Designing a minibinder for a fibronectin type III-like domain

The target is a fibronectin type III-like domain-containing protein from a Bacteroidota bacterium, and the sequence here may be just one domain of it. The binding site spans a set of beta strands and their adjoining loops.

Target sequence: MFGKEVLKAEIEVSNSGSRTGEEVVQLYIGFKNSRVDRPVKLLRGFQKVELHPGEKAQVKFEIPVEELAWYNPEAAQWEIEEMKYELYLGSSSAEADLSSSTFNYTNSVALPGNQE

Starting binder, 93 residues: SPYSKYGEYGYYGQAFGARLLKRARERGDLEEFKEMLRENPSITPERLREEIEAYESSLAYYRKYNIPGREEQIRLIEEYLEVLREALREKLQ

Co-folded model of the target and the binder:
């Protein structure tokens, strides 16, 4: 089992319109650098926020690091690839409309098998 | 090839199952989550198809390999796939 580490991310959102509204902020993690066959990106978080006109909010996500893992059947264990991952945040699923960044993950301890 | 949409081999990275659905249920936000998928215009049919394809691959992966705890994960993935498919059907109406 992996530890309780979390990926922490945040984005500022604002209502530039004239009416109070709800925004749904979406978090995606991308696997474009993976050496195994993984999806390009996956929805990994969402939060709905209500914003009055002109209002801004910081929206924060904590995603368990174990959600980066894949099961390696040859090794009979869960593994987290040591690679550069993509992080997408925004109110649209279209990549051009998402704020993007990258982060590296490096295993700091040997991972126990999940055969239990 | 480091980047692949659902292809000939399927996706390995979804063996953890439907964690978003599980988190929404634990928080008591399950209906809000389903509503977001169905009704938020920023969740496109194309996005839903990509999520469905990924979880179908994960389901096939759990069925193919003897992964510990797979019975529970299969149930969660099947449940999440129903949620995603229902949302897709409603968006295409």
């Amino acid at each position: 089992m992996f530890g309780k580490e979390v990926l922490k991310a945040e984005i500022e959102v604002s209502n530039s319109g004239s009416r109070t509204g709800e925004e749904v902020v979406q978090l995606y993690i991308g696997f474009k650098n993976s050496r195994v066959d993984r999806p390009v990106k996956l929805l990994r978080g969402f939060q709905k926020v209500e914003l009055h006109p002109g209002e801004k909010a910081q929206v924060k996500f904590e995603i368990p690091v174990e959600e980066l893992a894949w099961y390696n059947p040859e090794a009979a264990q869960w593994e987290i690839e040591e690679m550069k991952y993509e992080l997408y945040l925004g109110s649209s699923s279209a990549e051009a409309d998402l704020s993007s960044s990258t982060f590296n993950y490096t295993n700091s301890v040997a991972l126990p098998g999940n055969q239990e | 090839s480091p980047y692949s949409k659902y292809g000939e081999y399927g996706y390995y990275g979804q063996a953890f199952g439907a964690r978003l659905l599980k988190r929404a249920r634990e928080r008591g936000d399950l209906e809000e989550f389903k509503e977001m998928l169905r009704e938020n215009p920023s969740i496109t049919p194309e996005r839903l198809r990509e999520e469905i394809e990924a979880y179908e691959s994960s389901l096939a992966y759990y069925r193919k390999y003897n992964i510990p705890g797979r019975e529970e994960q299969i149930r969660l993935i099947e449940e999440y796939l129903e949620v995603l498919r229902e949302a897709l059907r409603e968006k295409l109406q």

All structures and binding changes here come from computation, not from laboratory measurement. Each mutant is made from the best design so far, the parent, and compared with it. Residues belong to the binder unless marked as the target's.

1. Problem: Is the P2Y, L20Q mutant worth pursuing for binding? Solution: No, it is predicted to bind far worse, and the parent stays. Loop residue P2 has no stable target contact, whereas L20, in helix 2, rests against target L43 and R44. The mutant cannot be placed reliably on the target. Polar glutamine may be a poor substitute for leucine's nonpolar packing, though P2Y could contribute.

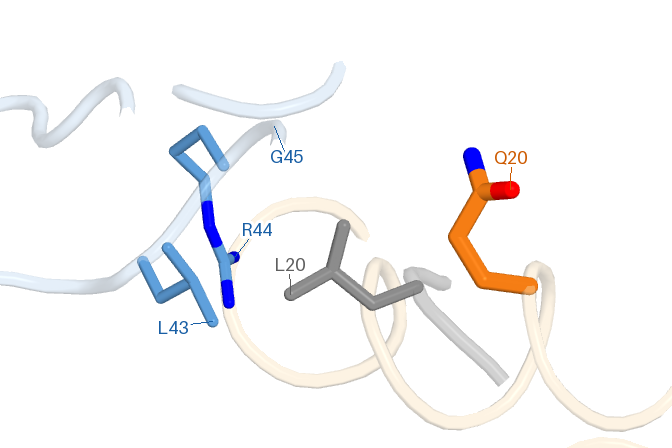
L20Q beside target L43, R44 and G45, with the old side chain gray, the new one orange and target residues blue. Throughout, dashed lines are the polar contacts of just the one model drawn; the text counts only contacts that most of the models share.

2. Problem: If you try F16Y, what outcome for binding do you anticipate? Solution: A predicted decline, so F16 stays. This loop phenylalanine lies against target E66, while tyrosine meets target R44 and E67 instead. The added hydroxyl shows no hydrogen bond to the target, so it may be shielded from water without compensation.

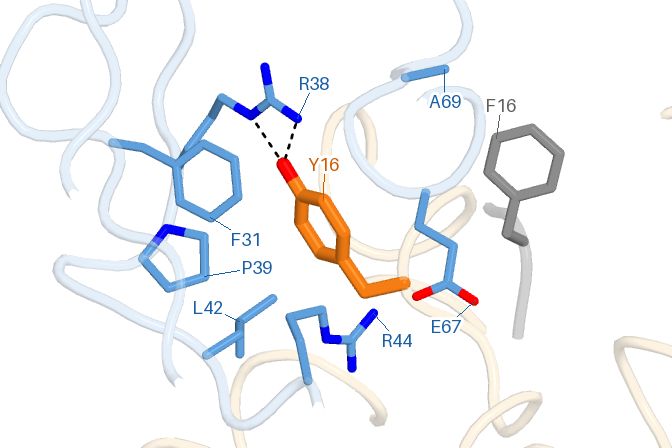
F16Y near target R44 and E67, with the parent laid onto the mutant's pose.

3. Problem: What is the expected affinity change for G10Q with R27F? Solution: A large predicted decrease, and neither swap is kept. G10 sits in a loop without lasting target contact, and R27, in helix 2, only grazes target F46. The mutant's placement is uncertain, and these sparse contacts do not explain why. Perhaps the loop needs glycine's flexibility.

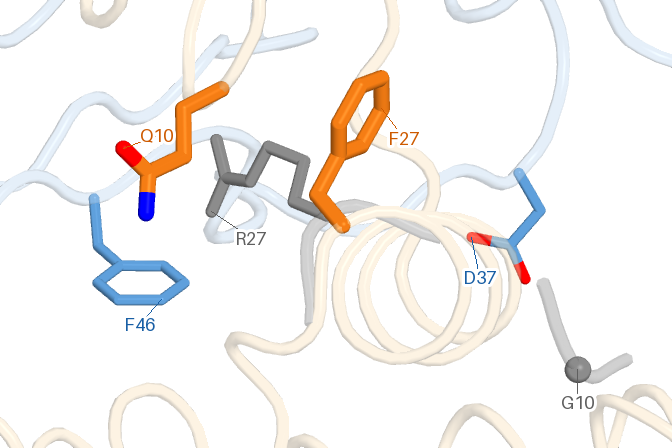
G10Q and R27F with target D37 and F46, the mutant laid onto the parent's pose.

4. Problem: A colleague thinks the Y12Q, Y62N mutant will bind more poorly than the parent; do you agree? Solution: No, predicted binding is comparable, and the parent stays. Loop position 12 trades target D37 for target A69 and W70. In helix 4, asparagine loses Y62's packing against target W78, and Y61 stops packing against target Y71. Either these aromatic contacts are dispensable or the new contacts offset their loss.

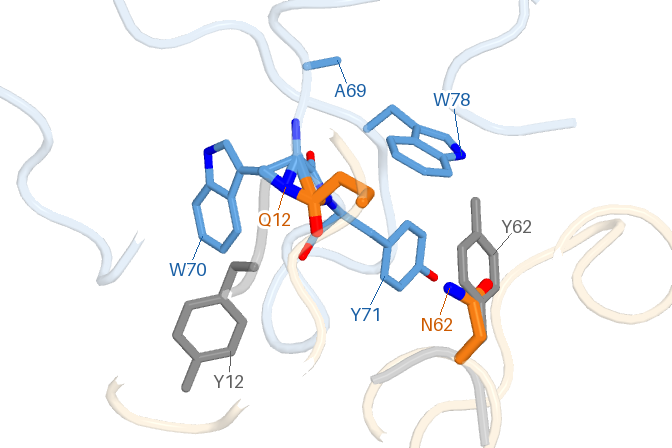
Y12Q and Y62N with target A69, W70, Y71 and W78, the parent laid onto the mutant's pose.

5. Problem: Is S1L with Y11N worth pursuing? Solution: No, modelled binding is worse, so both swaps are dropped. Position 1 has no settled target contact either way. Loop residue Y11 skims target D37, R38 and P39, while the smaller asparagine settles against target D37. Meanwhile Y12 loses target D37 and Y61 loses target P73. The rearrangement may be costly, but neither swap can be singled out.

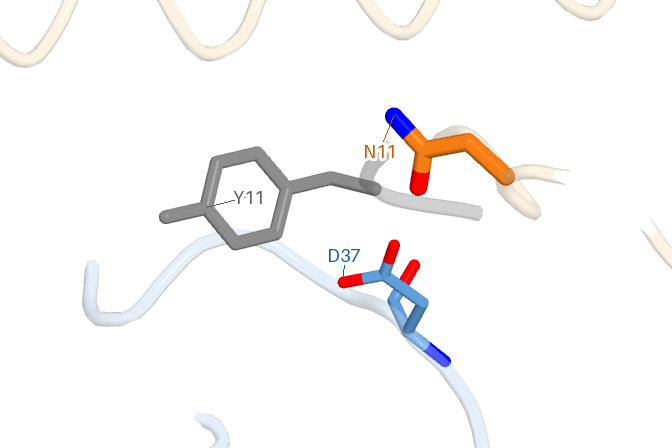
Y11N beside target D37, with the parent laid onto the mutant's pose.

6. Problem: What would you anticipate from Y11R alone? Solution: Essentially no predicted change, and the parent stays. Arginine gives up tyrosine's glancing contacts and forms no lasting pair with the acidic target D37. Elsewhere, Y6 gains packing against target P39, R19 gains a salt bridge to target E67, and Y12 leaves target D37. The ring at position 11 appears unnecessary.

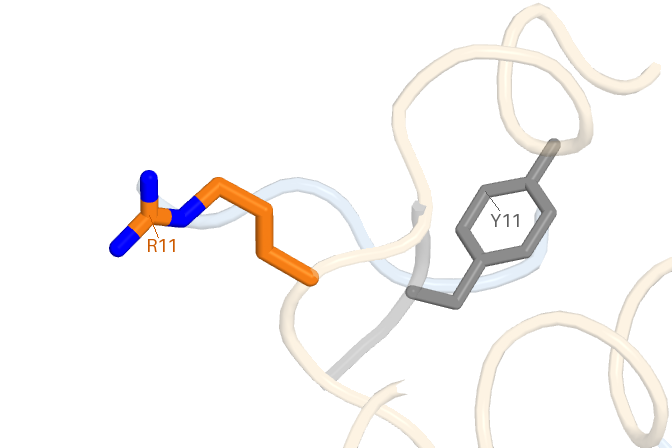
Y11R with the parent laid onto the mutant's pose and no target residue close enough to draw.

7. Problem: What affinity change do you expect from F16K with A54E? Solution: A large computed decrease, so neither is kept. In the parent, F16 touches target E66 and A54, in helix 4, meets target P39. No dependable bound arrangement emerges for the mutant. Both swaps put charge in place of nonpolar packing, and glutamate may also be too large beside the proline. Either could be responsible.

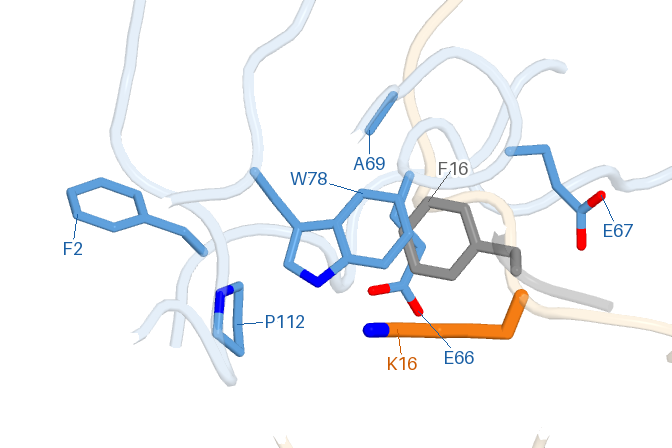
F16K with target residues including E66, E67, A69 and W78.

8. Problem: Is E51L likely to bind more poorly than the parent, as a colleague suspects? Solution: Yes, far more poorly by prediction, so E51 stays. From helix 4, this glutamate lies against target L43 and hydrogen-bonds to its backbone. Leucine's side chain cannot make that bond, and the mutant finds no convincing position on the target. This single swap suggests that satisfying the strand's backbone matters more here than adding hydrophobic surface.

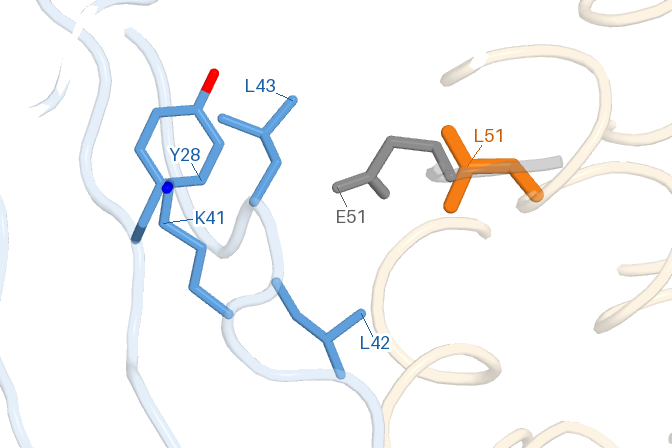
E51L with target Y28, K41, L42 and L43.

9. Problem: Is the R19F, L20I mutant worth pursuing? Solution: Yes, it is predicted to bind better and becomes the parent. In helix 2, F19 keeps R19's packing against target E67 but gives up its salt bridge to target E66. I20 retains leucine's contacts with target L43 and R44 and extends to target G45 and F46. A24 also gains contact with target F46. Isoleucine's branching may fit this strand more closely, although the two swaps cannot be credited separately.

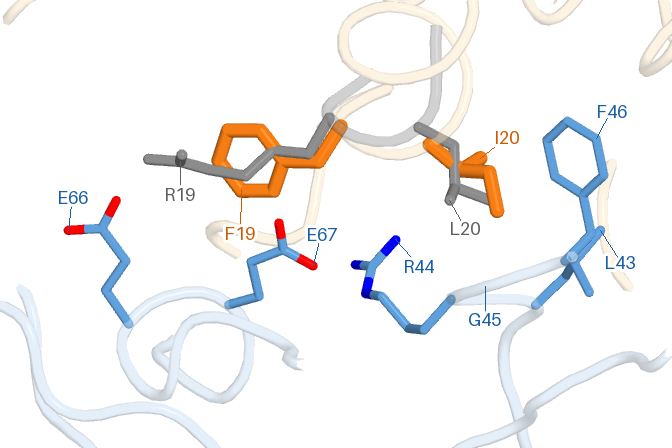
R19F and L20I with target L43, R44, G45, F46, E66 and E67.

10. Problem: If you try Y12L with F33Y, what do you anticipate? Solution: Essentially no change in modelled binding, and neither is carried forward. Y12 has no stable target contact in this parent, and leucine only brushes target D37. In helix 3, tyrosine covers target L43 and F46 just as F33 does, though A24 loses target F46. The preserved ring contacts may explain the tolerance.

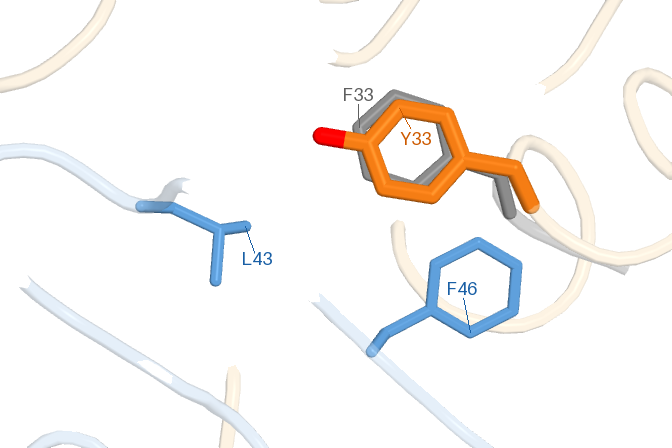
F33Y beside target L43 and F46.

11. Problem: What is the expected affinity change for E51P with Y65F? Solution: A predicted decrease, so the parent stays. Either ring at loop position 65 rests against target P73. Proline, however, loses E51's hydrogen bond to the target L43 backbone and may distort helix 4. S42 also loses its bond to target Q26, and R47 its packing with target Y28 and its bond to the target K41 backbone. New contacts, from R27 to the target F46 backbone and from Y55 to target L42, apparently fail to compensate. Given E51L, proline is the likelier cause.

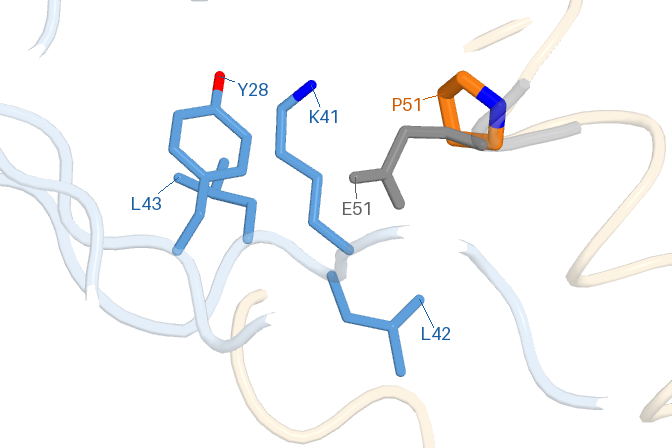
E51P with target Y28, K41, L42 and L43.

12. Problem: A colleague expects Y6I with L37R to weaken binding; what is your opinion? Solution: The prediction agrees, by a wide margin, and both are dropped. Y6, in helix 1, only grazes target D37, as L37, in helix 3, does target L43. The mutant has no trustworthy placement, which such light contacts hardly explain. Arginine might disrupt the binder's own hydrophobic packing.

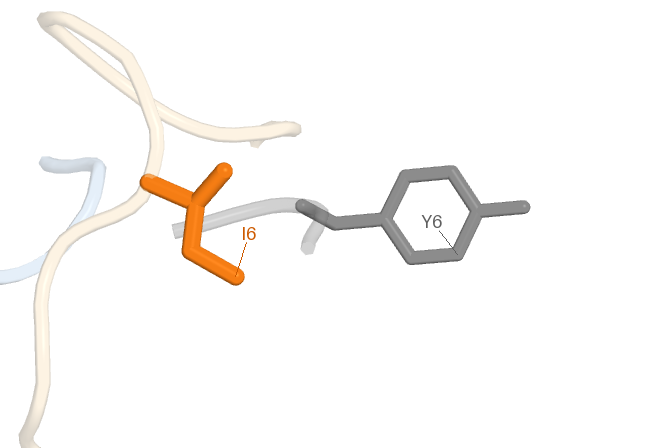
Y6I with the mutant laid onto the parent's pose and no target residue close enough to draw.

13. Problem: Is Q14P with I20Q worth pursuing? Solution: No, predicted binding is far worse, and the parent stays. Loop residue Q14 meets target R38, and I20 lies along the target strand from L43 to F46. Where the mutant sits is unclear. Proline may constrain the loop, but glutamine at position 20 again accompanies a steep fall, suggesting a need for a nonpolar side chain there.

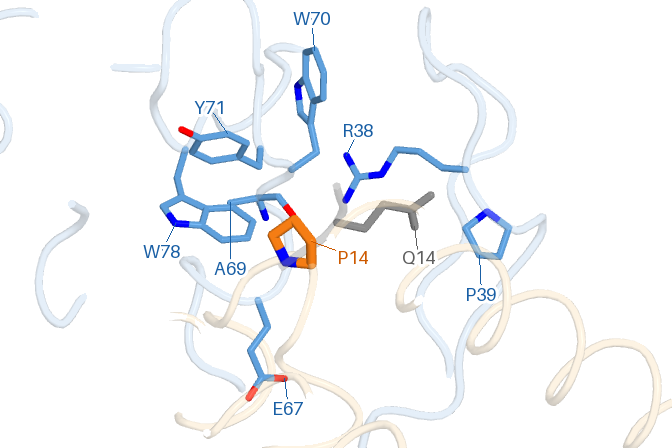
Q14P with target residues including R38, P39 and W70, the mutant laid onto the parent's pose.

14. Problem: What outcome would you anticipate from Y6S with Q14M? Solution: Essentially no predicted change, so the parent remains. Serine loses Y6's faint touch on target D37, and methionine lies against target W70 where Q14 meets target R38. Methionine suits an aromatic neighbour, so one contact may simply replace another. Tolerance of Y6S also points toward L37R as the trouble in mutant 12.

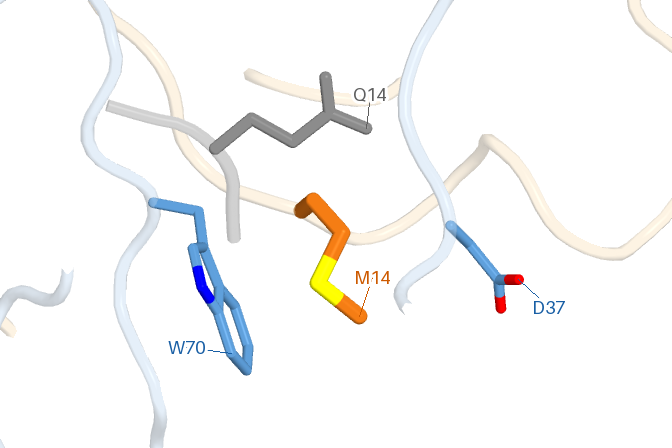
Q14M with target D37 and W70, the parent laid onto the mutant's pose.

15. Problem: What affinity change do you expect from F33L? Solution: A predicted increase, and this mutant becomes the parent. Phenylalanine reaches from helix 3 to target L43 and F46, while leucine keeps only target F46. The gain belongs to this swap, although a lost contact does not explain it. A smaller hydrophobic side chain may let the binder settle better than either phenylalanine or tyrosine allows.

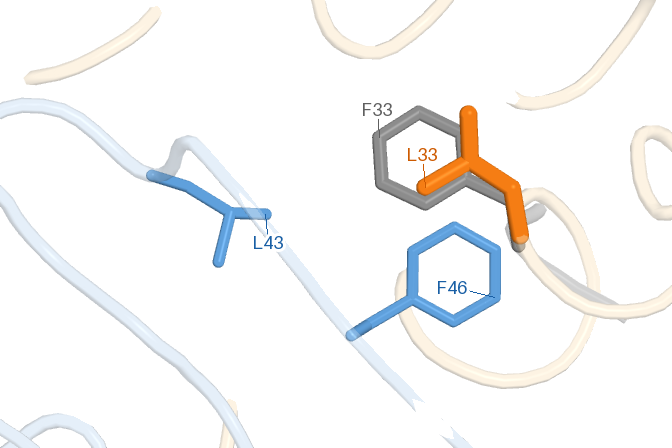
F33L beside target L43 and F46.

16. Problem: Will Q14F with L33F bind more poorly than the parent, as a colleague thinks? Solution: Yes, according to the prediction, so neither is kept. In this parent Q14 nestles against target V36, R38 and W70, whereas F14 finds no lasting partner. F33 regains target L43, and the binder shifts. E32 gains a salt bridge to target K48 and I43 meets target Q26, but S42 loses its hydrogen bonds to target S91 and S93. Undoing F33L probably contributes, leaving the share of Q14F unknown.

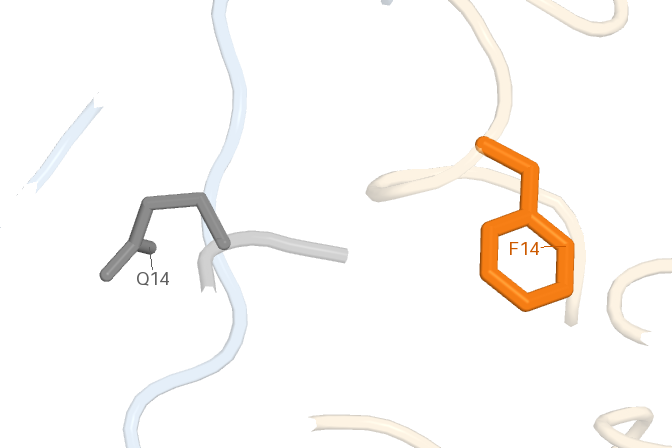
Q14F with the parent laid onto the mutant's pose and no target residue close enough to draw.

17. Problem: Is the F19R, R23N mutant worth pursuing? Solution: No, computed binding is worse, and the parent stays. R19 forms a salt bridge with target E67 but lacks F19's packing against target R44. Also in helix 2, R23 hydrogen-bonds to the target R44 backbone and pairs with target E67, while the short, neutral asparagine merely brushes that glutamate. F16 moves from target P39 to target E67, and S42 loses its backbone-to-backbone bond with target S93, though Y6 gains target V36 and R70 gains target W78. Losing R23's reach and charge is a plausible cause, but is not tested alone.

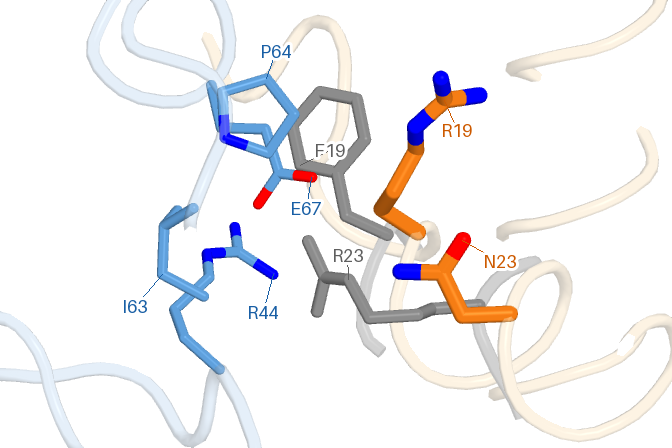
F19R and R23N with target R44, I63, P64 and E67.

18. Problem: If you try A15R with I20S, what do you anticipate? Solution: A large predicted decline, so both are dropped. Loop position 15 touches target W78 as either alanine or arginine. Serine gives up I20's packing along target L43 to F46 and only skims target R44 and E67. The binder shifts, with F16 leaving target P39 and L42, and F19 leaving target R44. A polar residue at position 20 again looks unsuitable, though arginine's bulk may contribute.

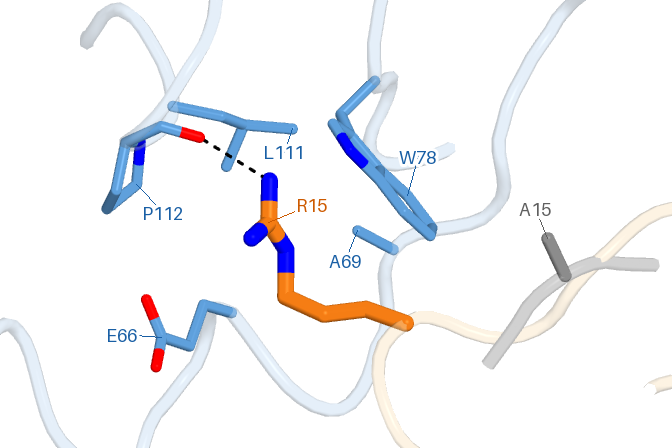
A15R with target residues including E66, A69 and W78, the parent laid onto the mutant's pose.

The best design overall is mutant 15, carrying R19F, L20I and F33L. It is predicted to bind better than the starting binder, and its interface is modelled with confidence.

Final binder: SPYSKYGEYGYYGQAFGAFILKRARERGDLEELKEMLRENPSITPERLREEIEAYESSLAYYRKYNIPGREEQIRLIEEYLEVLREALREKLQ

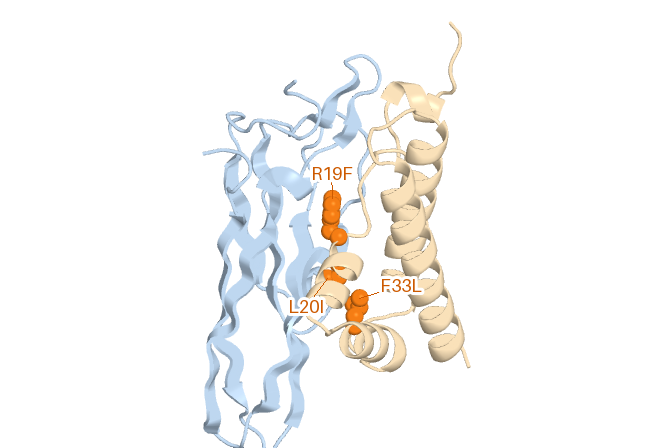
The whole final complex, with the target pale blue, the binder pale orange and side chains that differ from the start as orange spheres.

What, then, does this target want? The predictions favor nonpolar packing along the target strand from L43 to F46. I20 spans that stretch, while A24, L33 and M36 gather around target F46, with leucine preferred to a ring at position 33. Nearby, F19 lies against target R44 and E67, and F16 against target P39 and L42.

They also favor polar side chains that reach the target's backbone: E51 to target L43, and R23 to target R44 alongside its salt bridge to target E67. R47 bonds to the backbone of target K41, and S42 to target Q26, S91 and S93, though neither is swapped here. Y61, Y62, Y65, I67 and P68 cover the patch formed by target Y71, P73 and W78, where some change seems tolerated, as it does at binder positions 6 and 12.

The predictions argue against replacing E51 with a nonpolar residue or adding a hydroxyl to F16. With less certainty, because those swaps come in pairs, they also discourage polar residues at position 20, a short neutral one at 23, and charge at 16, 37 or 54.